Researcher: What surface does this antibody Fv cover on its target, the valyl-tRNA synthetase modifier from Muldoonvirus?

The target sequence is: MVKIVLGTILGLSLAMPATAKIYDPVMEENLKIARMFCVENSDCVNLLALELDDAYRKGKRLQGSDRPWNLNVNRQTKELTTLCDTAPNKQVCNVYRMKLLERFIEGLDGL

The starting heavy and light variable domains are: VH: EVQLVESGGGLVQPGGSLRLSCAASGFDKDDPISHWVRQAPGKGLEWVAYIIYDNDNKDYADSVKGRFTISADTSKNTAYLQMNSLRAEDTAVYYCARPFPGSFVSFRPIFAYWGQGTLVTVSS VL: DIQMTQSPSSLSASVGDRVTITCRASQDISLYLAWYQQKPGKAPKLLIYSAFYLKSGVPSRFSGSGSGTDFTLTISSLQPEDFATYYCQQFKESPPTFGQGTKVEIK

Modelled complex:
């Protein structure tokens, strides 16, 4: 698979053709994390990468908000409390829940 | 090859009972979750219940809570829906459905596999 | 519960037409949406999950788009076997809920 890196054509980058593939380091990291939990299962990887991306973007949207950092983290922790309630293996699911929280915090911190 | 086969439907009077079965084949026994989804004649789809086999993790739609009981026999890879105190509005085709298999996808209710359905008619 | 509203409730189209069906959620469901096809007398069949991923074996003329509250299923060139009722379904939170359906008929 060939990666296509958009050149730094400042001032004219908005005119570049929409068909060029863009390297997405956020999604690449989501896929790496997802593959740690999914064994030869593309539907699993797709679903988990989506959840990780959602967590990152949620944190990113809260970057620079008026709400204190610890309150944002506490709210997200509470929102994830029930994630694993229906999981067949709660121990492994809780490891993934911690990865989701980490991904949210990475977005919140701008990393 | 995966397959879901429902059975146990029929005609019953209001207040009566029926027990539906959903036999699964071709699925791994790890992480089995079964759902029931129903469809009244000419109407849309309504989720009814789920069960995770081998533990007491189950839940029901509010419309059937207290009247329906879901259970499973892991050794037969079969889910059951015991329907009591049936009402006319319970008339529907009842489908069993399963999500994608796997520890991290199976508890997301994306219904990747469906049985053929079994008709339950509740009428005087 | 999250309510799912489809539009239109029915439509008539000719073979080869581009068909668009919309689905609106009563609250933000991100990309947690699936699309199903159901032919008369048959069980529903999963077409698309997570708003835009095609299930294996689904023809490429089907595509999904949208996020948040507004979603679209598109059939780029309608075929005779595409006569069916189409349902959207959210899986963001319990209970999973379905749209009321869109019936696609041939002119």
């Amino acid at each position: 698979m060939v990666k296509i890196v958009l050149g730094t054509i400042l001032g004219l980058s908005l005119a570049m053709p929409a068909t060029a593939k863009i390297y997405d380091p956020v999604m690449e990291e989501n896929l790496k994390i997802a593959r740690m939990f999914c064994v030869e299962n593309s539907d699993c990887v797709n679903l988990l990468a989506l959840e990780l991306d959602d967590a990152y973007r949620k944190g990113k949207r809260l970057q620079g908000s008026d709400r204190p950092w610890n309150l944002n983290v506490n709210r997200q922790t509470k929102e994830l409390t029930t994630l694993c309630d229906t999981a067949p293996n709660k121990q492994v699911c809780n490891v993934y829940r911690m990865k989701l929280l980490e991904r949210f915090i990475e977005g919140l911190d701008g990393l | 090859e995966v397959q879901l086969v429902e059975s146990g439907g029929g005609l019953v009077q209001p207040g009566g009972s029926l027990r539906l079965s959903c036999a699964a084949s071709g699925f791994d026994k790890d992480d089995p979750i079964s759902h029931w989804v129903r469809q009244a004649p000419g109407k849309g789809l309504e989720w009814v219940a789920y069960i995770i086999y081998d533990n007491d993790n189950k839940d029901y739609a509010d419309s059937v809570k207290g009247r329906f009981t879901i259970s499973a026999d892991t050794s037969k890879n079969t889910a059951y829906l015991q329907m009591n105190s049936l009402r006319a509005e319970d008339t529907a085709v009842y489908y069993c459905a399963r999500p994608f298999p796997g520890s991290f996808v199976s508890f997301r209710p994306i219904f990747a596999y469906w049985g053929q359905g079994t008709l339950v008619t509740v009428s005087s | 519960d999250i309510q799912m509203t489809q539009s239109p409730s029915s439509l008539s189209a000719s073979v080869g037409d581009r068909v668009t069906i919309t689905c609106r959620a009563s609250q933000d469901i991100s990309l947690y949406l699936a699309w199903y096809q159901q032919k008369p007398g048959k069980a529903p069949k999963l077409l698309i999950y997570s708003a835009f991923y095609l299930k294996s074996g689904v023809p490429s003329r089907f595509s999904g788009s949208g996020s948040g509250t507004d979603f679209t299923l598109t059939i780029s060139s309608l075929q005779p076997e595409d006569f069916a009722t189409y349902y959207c379904q959210q899986f963001k939170e319990s209970p999973p809920t379905f749209g009321q359906g869109t019936k696609v008929e041939i002119k």

Modeller: It covers a helical face where L47, L48 and L50 lie among the acidic D43, E51 and D54. It also reaches the loop from D85 to P88 and a hydrophobic patch around V92, C93 and Y96. All structures and effects here are computed, with each variant judged at its interface, and none is measured. Binder residues carry H: or L: for heavy or light chain, target residues have no prefix, and numbering runs sequentially along each chain.

Researcher: What does H:F107Y, in CDR-H3, do?

Modeller: It scores below the starting design, which stays as the working design. Phenylalanine rests on T86 and A87. Tyrosine keeps both and reaches P88, but H:N57 loses its hydrogen bond to the D85 backbone. The added hydroxyl may be awkward to accommodate against this loop.

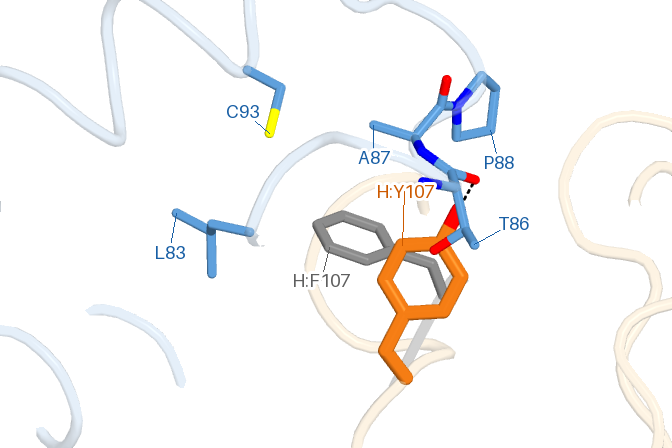
H:F107Y beside T86, A87 and P88, with the old side chain gray, the new one orange and target residues blue. Each close-up shows one of several predicted models, with close polar atoms joined by dashes; a bond that most other predictions lack is treated as absent in the text.

Researcher: And H:F104M, in the same loop?

Modeller: Predicted affinity rises, so this becomes the working design. Methionine keeps the ring's contacts with L48, V92, C93 and Y96, though not F37 in this model. H:F107 gains P88, and L:Y53 picks up L50 as L:L31 and L:Y32 leave it. A flexible hydrophobic chain plausibly fits this patch more comfortably than a rigid ring.

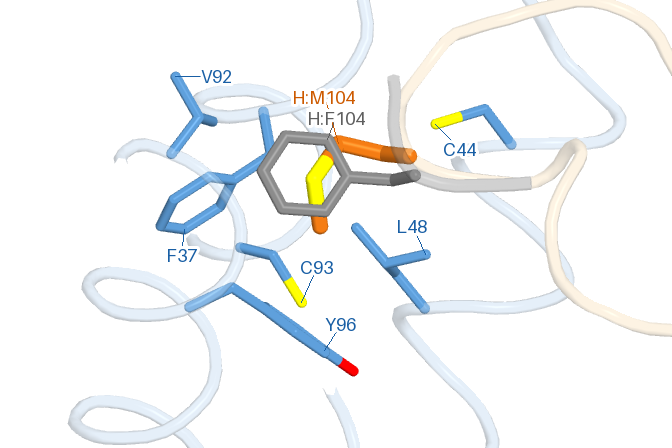
H:F104M among F37, L48, V92, C93 and Y96.

Researcher: What about serine there, H:M104S?

Modeller: The modelled interface deteriorates sharply, so methionine stays. Serine gives up L48, C93 and Y96 and only grazes V92 and a few nearby residues. The binder shifts, with H:V105 moving from C44 and L47 onto the vacated patch. Serine is probably too short and polar to anchor the loop.

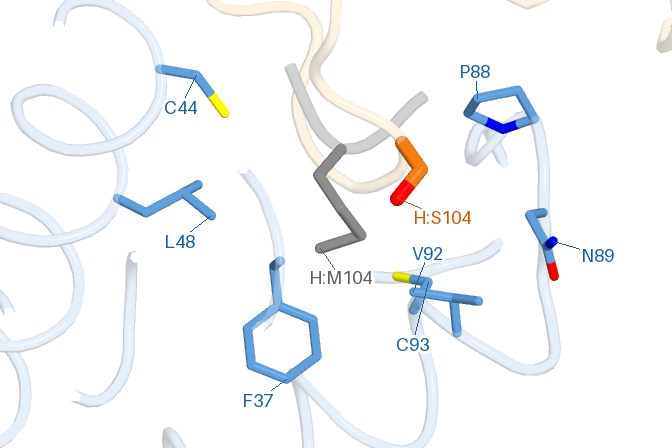
H:M104S near F37, L48, V92 and C93.

Researcher: How does L:S30R fare in CDR-L1?

Modeller: It scores level with the working design and is not kept. Serine's hydrogen bond to D54 becomes a salt bridge, but arginine also comes close to the positive K58. The attraction and repulsion may cancel.

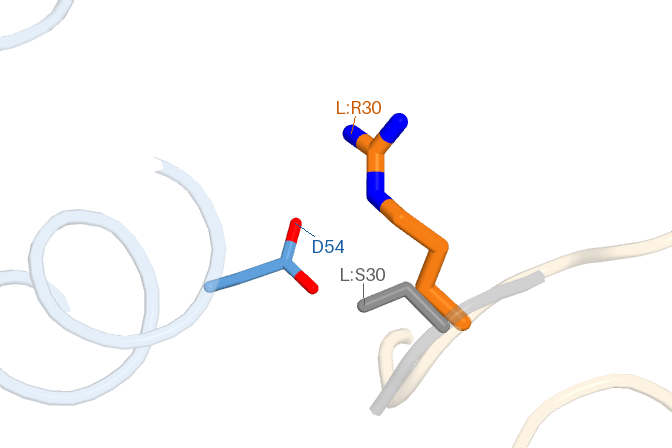
L:S30R beside D54.

Researcher: Back in CDR-H3, what happens with H:F107I?

Modeller: It is predicted to bind far worse. In the working design, phenylalanine spans T86, A87, P88 and C93, whereas isoleucine reaches only T86. Together with the tyrosine result, this suggests that the site prefers a broad, wholly nonpolar ring.

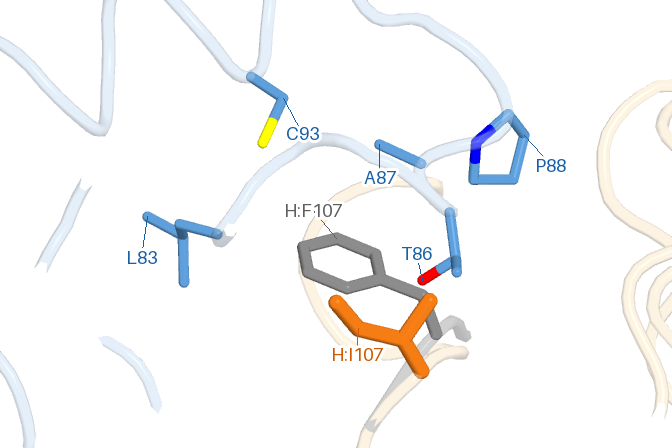
H:F107I against T86, A87, P88 and C93.

Researcher: What comes of L:S50W in CDR-L2?

Modeller: Predicted affinity hardly moves, and serine stays. Serine touches the target's L50, and tryptophan extends that contact to E51 and D54. L:Y32 gains a hydrogen bond to E51 while L:Y49 loses one to D43, so the extra coverage may come at a price.

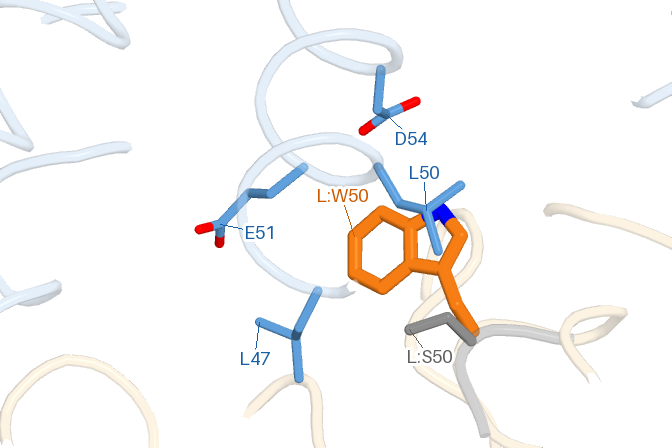
L:S50W near L50, E51 and D54.

Researcher: And H:P101F in CDR-H3?

Modeller: The swap is computed to be strongly unfavorable. The backbone hydrogen bond to N41 survives, but the binder moves. H:M104 loses L48, C93 and Y96, while H:V105 moves onto L48, V92 and C93. Proline restricts the backbone, so it may be holding the loop in a shape that seats the methionine.

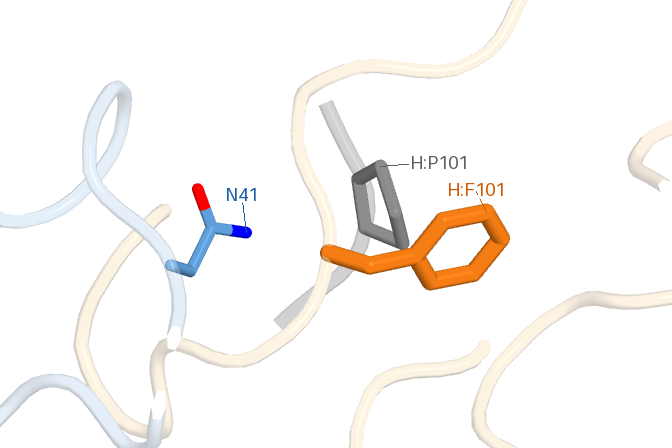
H:P101F beside N41.

Researcher: What is the effect of L:Y32T in CDR-L1?

Modeller: It scores about the same, and the working design keeps tyrosine. The ring lies against E51, whereas threonine makes no lasting contact with the target. That contact apparently contributes little at this stage.

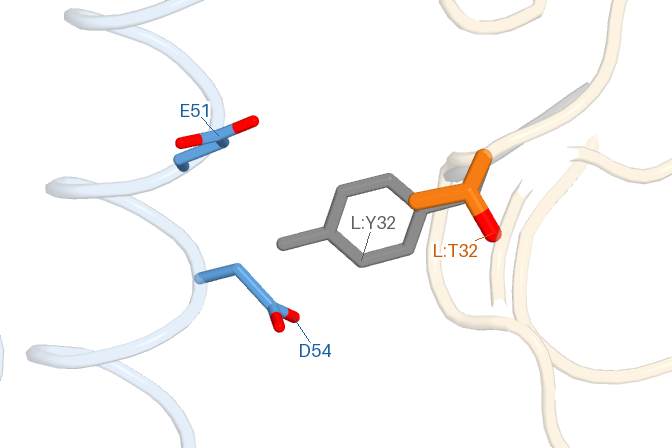
L:Y32T near E51 and D54.

Researcher: How about lysine in CDR-L2, with L:S50K?

Modeller: Predicted affinity falls steeply. Lysine keeps serine's contact with L50 and adds E51, but it forms no salt bridge, and the binder shifts. Tryptophan is tolerated here, so size alone is an unlikely cause. A charge confined at the interface without a good partner may be the cost.

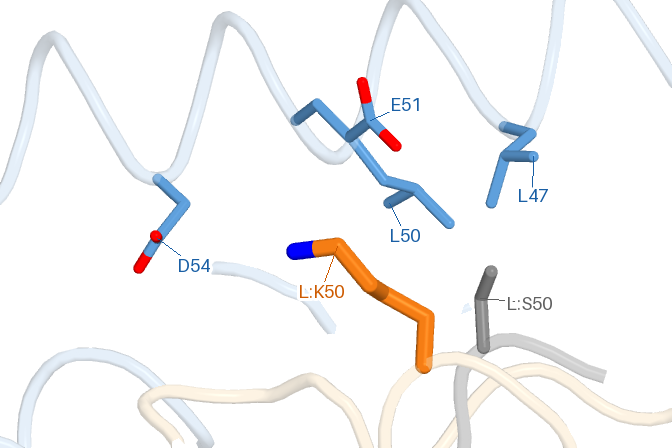
L:S50K near L47, L50, E51 and D54.

Researcher: What does H:D31E do in CDR-H1?

Modeller: It is computed to be neutral and is not carried forward. Although the aspartate touches P88 in the starting model, neither acid holds a steady target contact in this comparison. A longer side chain with the same charge seems to have little to gain.

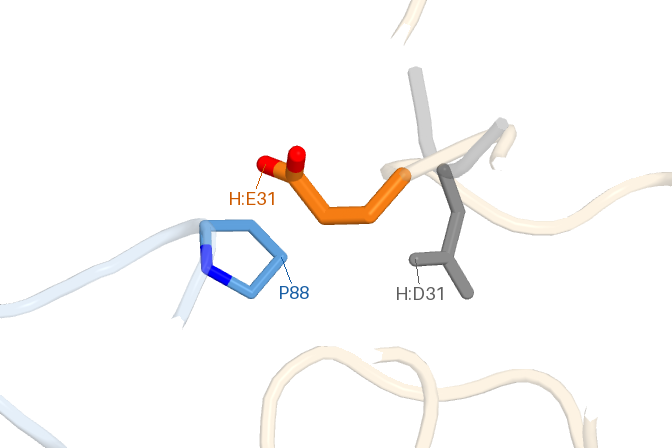
H:D31E near P88.

Researcher: And H:R108H, in CDR-H3?

Modeller: That variant scores below the working design. Arginine lies along L47 and forms a salt bridge with E51. Histidine touches both but offers E51 a hydrogen bond instead, and H:F107 loses P88. Being shorter and mostly uncharged, histidine is probably a weaker partner for the glutamate.

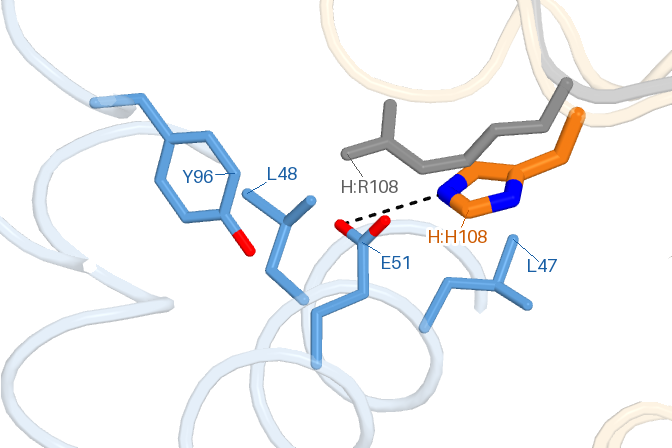
H:R108H beside L47 and E51.

Researcher: What happens with L:Y53L in CDR-L2?

Modeller: The modelled interface improves, and the swap joins H:F104M in the working design. Leucine touches N46 and L50, just as tyrosine does. Around it, L:L31 regains L50 and L:Y32 gains a hydrogen bond to E51, while H:V105 and H:I110 ease off L47. A compact aliphatic side chain may sit better against the target's leucine, though the contacts alone do not settle the reason.

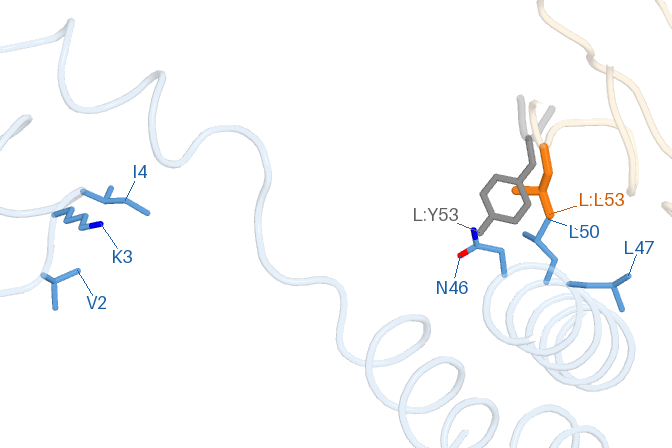
L:Y53L beside N46, L47 and L50.

Researcher: How does L:K92R do in CDR-L3?

Modeller: Predicted affinity is essentially unchanged, so lysine stays. Lysine forms a salt bridge with E79, which arginine only brushes. That pairing therefore seems to matter little.

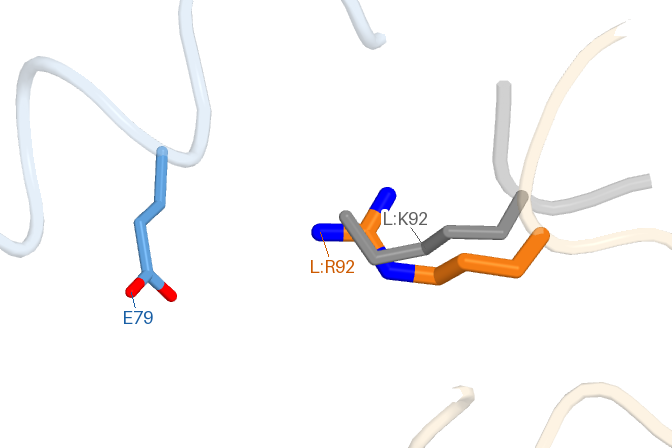
L:K92R near E79.

Researcher: What about H:I110Y in CDR-H3?

Modeller: It scores far below the working design. Isoleucine now just skims L47. Tyrosine presses against it, but L:Y32 loses its hydrogen bond to E51. The larger ring may crowd the area where the heavy and light loops meet the helix.

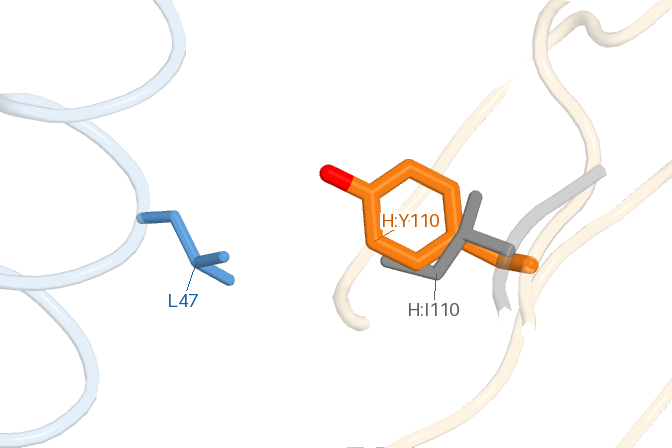
H:I110Y beside L47.

Researcher: And proline in that loop, H:M104P?

Modeller: It is predicted to bind much worse. Methionine, here touching F37 as well as L48, V92, C93 and Y96, gives way to a residue that merely skirts F37, P88 and N89. The binder shifts, H:V105 leaves C44 for L48, and H:R108 loses L47. Like serine, proline probably lacks the reach to fill the patch, and it may also bend the loop.

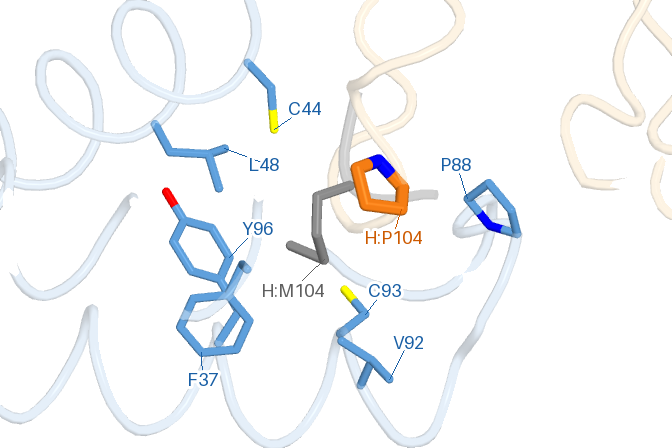
H:M104P among F37, L48, P88, V92 and Y96.

Researcher: What does H:P101L do, also in CDR-H3?

Modeller: The modelled interface deteriorates, so proline stays. As with phenylalanine, the backbone still bonds to N41 but the binder moves, and here L:Y32 loses its hydrogen bond to E51. Both results fit the idea that this proline serves mainly to shape the loop.

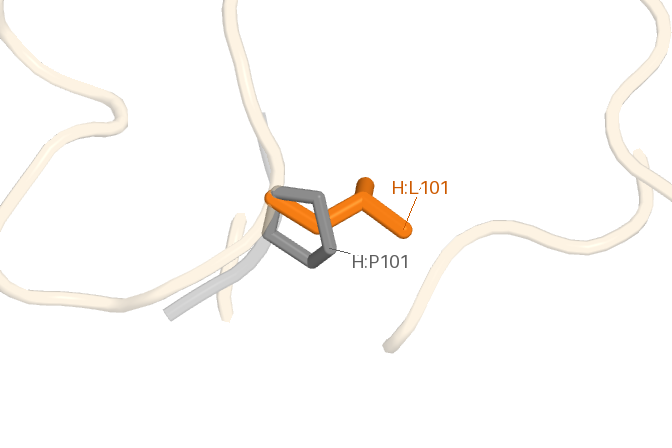
H:P101L, with no target residue close enough to be drawn.

Researcher: And H:S106W, further along that loop?

Modeller: It is computed to be highly unfavorable. Serine makes only glancing contact with P88, while tryptophan lies against it. The contacts do not explain the drop, although such a large ring could strain the loop.

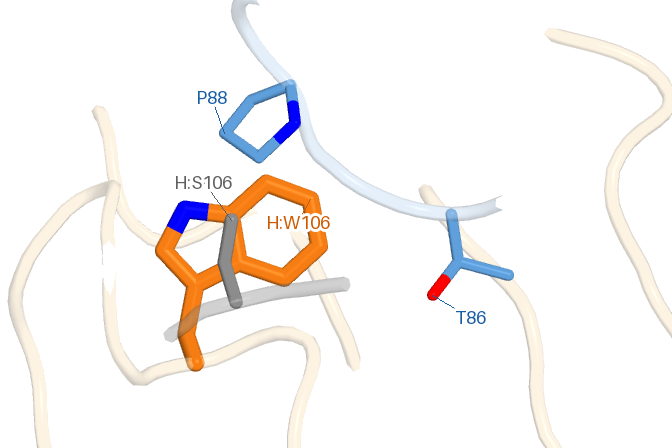
H:S106W near T86 and P88.

Researcher: Which design comes out best overall?

Modeller: The one carrying H:F104M+L:Y53L. It is predicted to bind far better than the starting design, though confidence in its modelled interface is only moderate.

Its sequences are: VH: EVQLVESGGGLVQPGGSLRLSCAASGFDKDDPISHWVRQAPGKGLEWVAYIIYDNDNKDYADSVKGRFTISADTSKNTAYLQMNSLRAEDTAVYYCARPFPGSMVSFRPIFAYWGQGTLVTVSS VL: DIQMTQSPSSLSASVGDRVTITCRASQDISLYLAWYQQKPGKAPKLLIYSAFLLKSGVPSRFSGSGSGTDFTLTISSLQPEDFATYYCQQFKESPPTFGQGTKVEIK

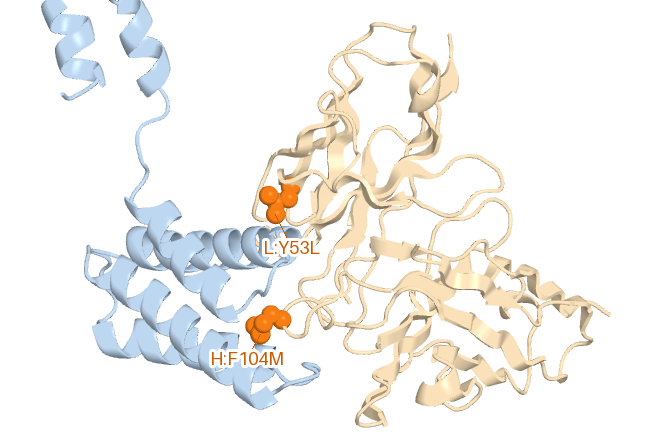
The whole final complex, with the target pale blue, the binder pale orange and the side chains that differ from the start as orange spheres.

Researcher: So what does this target want from a binder?

Modeller: The predictions favor an interface carried largely by CDR-H3. They call for a long hydrophobic side chain at H:104, methionine being the best tried, against F37, L48, V92, C93 and Y96. They also favor phenylalanine at H:107 over T86, A87 and P88, arginine at H:108 to pair with E51, and proline at H:101, probably for loop shape. On the light chain, they prefer leucine to tyrosine at L:53, against N46 and L50.

The swaps tried at L:30, L:32, L:92 and H:31 make little difference. The predictions argue against serine or proline at H:104, large rings at H:106 or H:110, and lysine at L:50, despite the acids nearby. Extra contact alone is a poor guide on this surface, where the favored swaps both replace an aromatic ring with a slimmer hydrophobic side chain that covers much the same ground.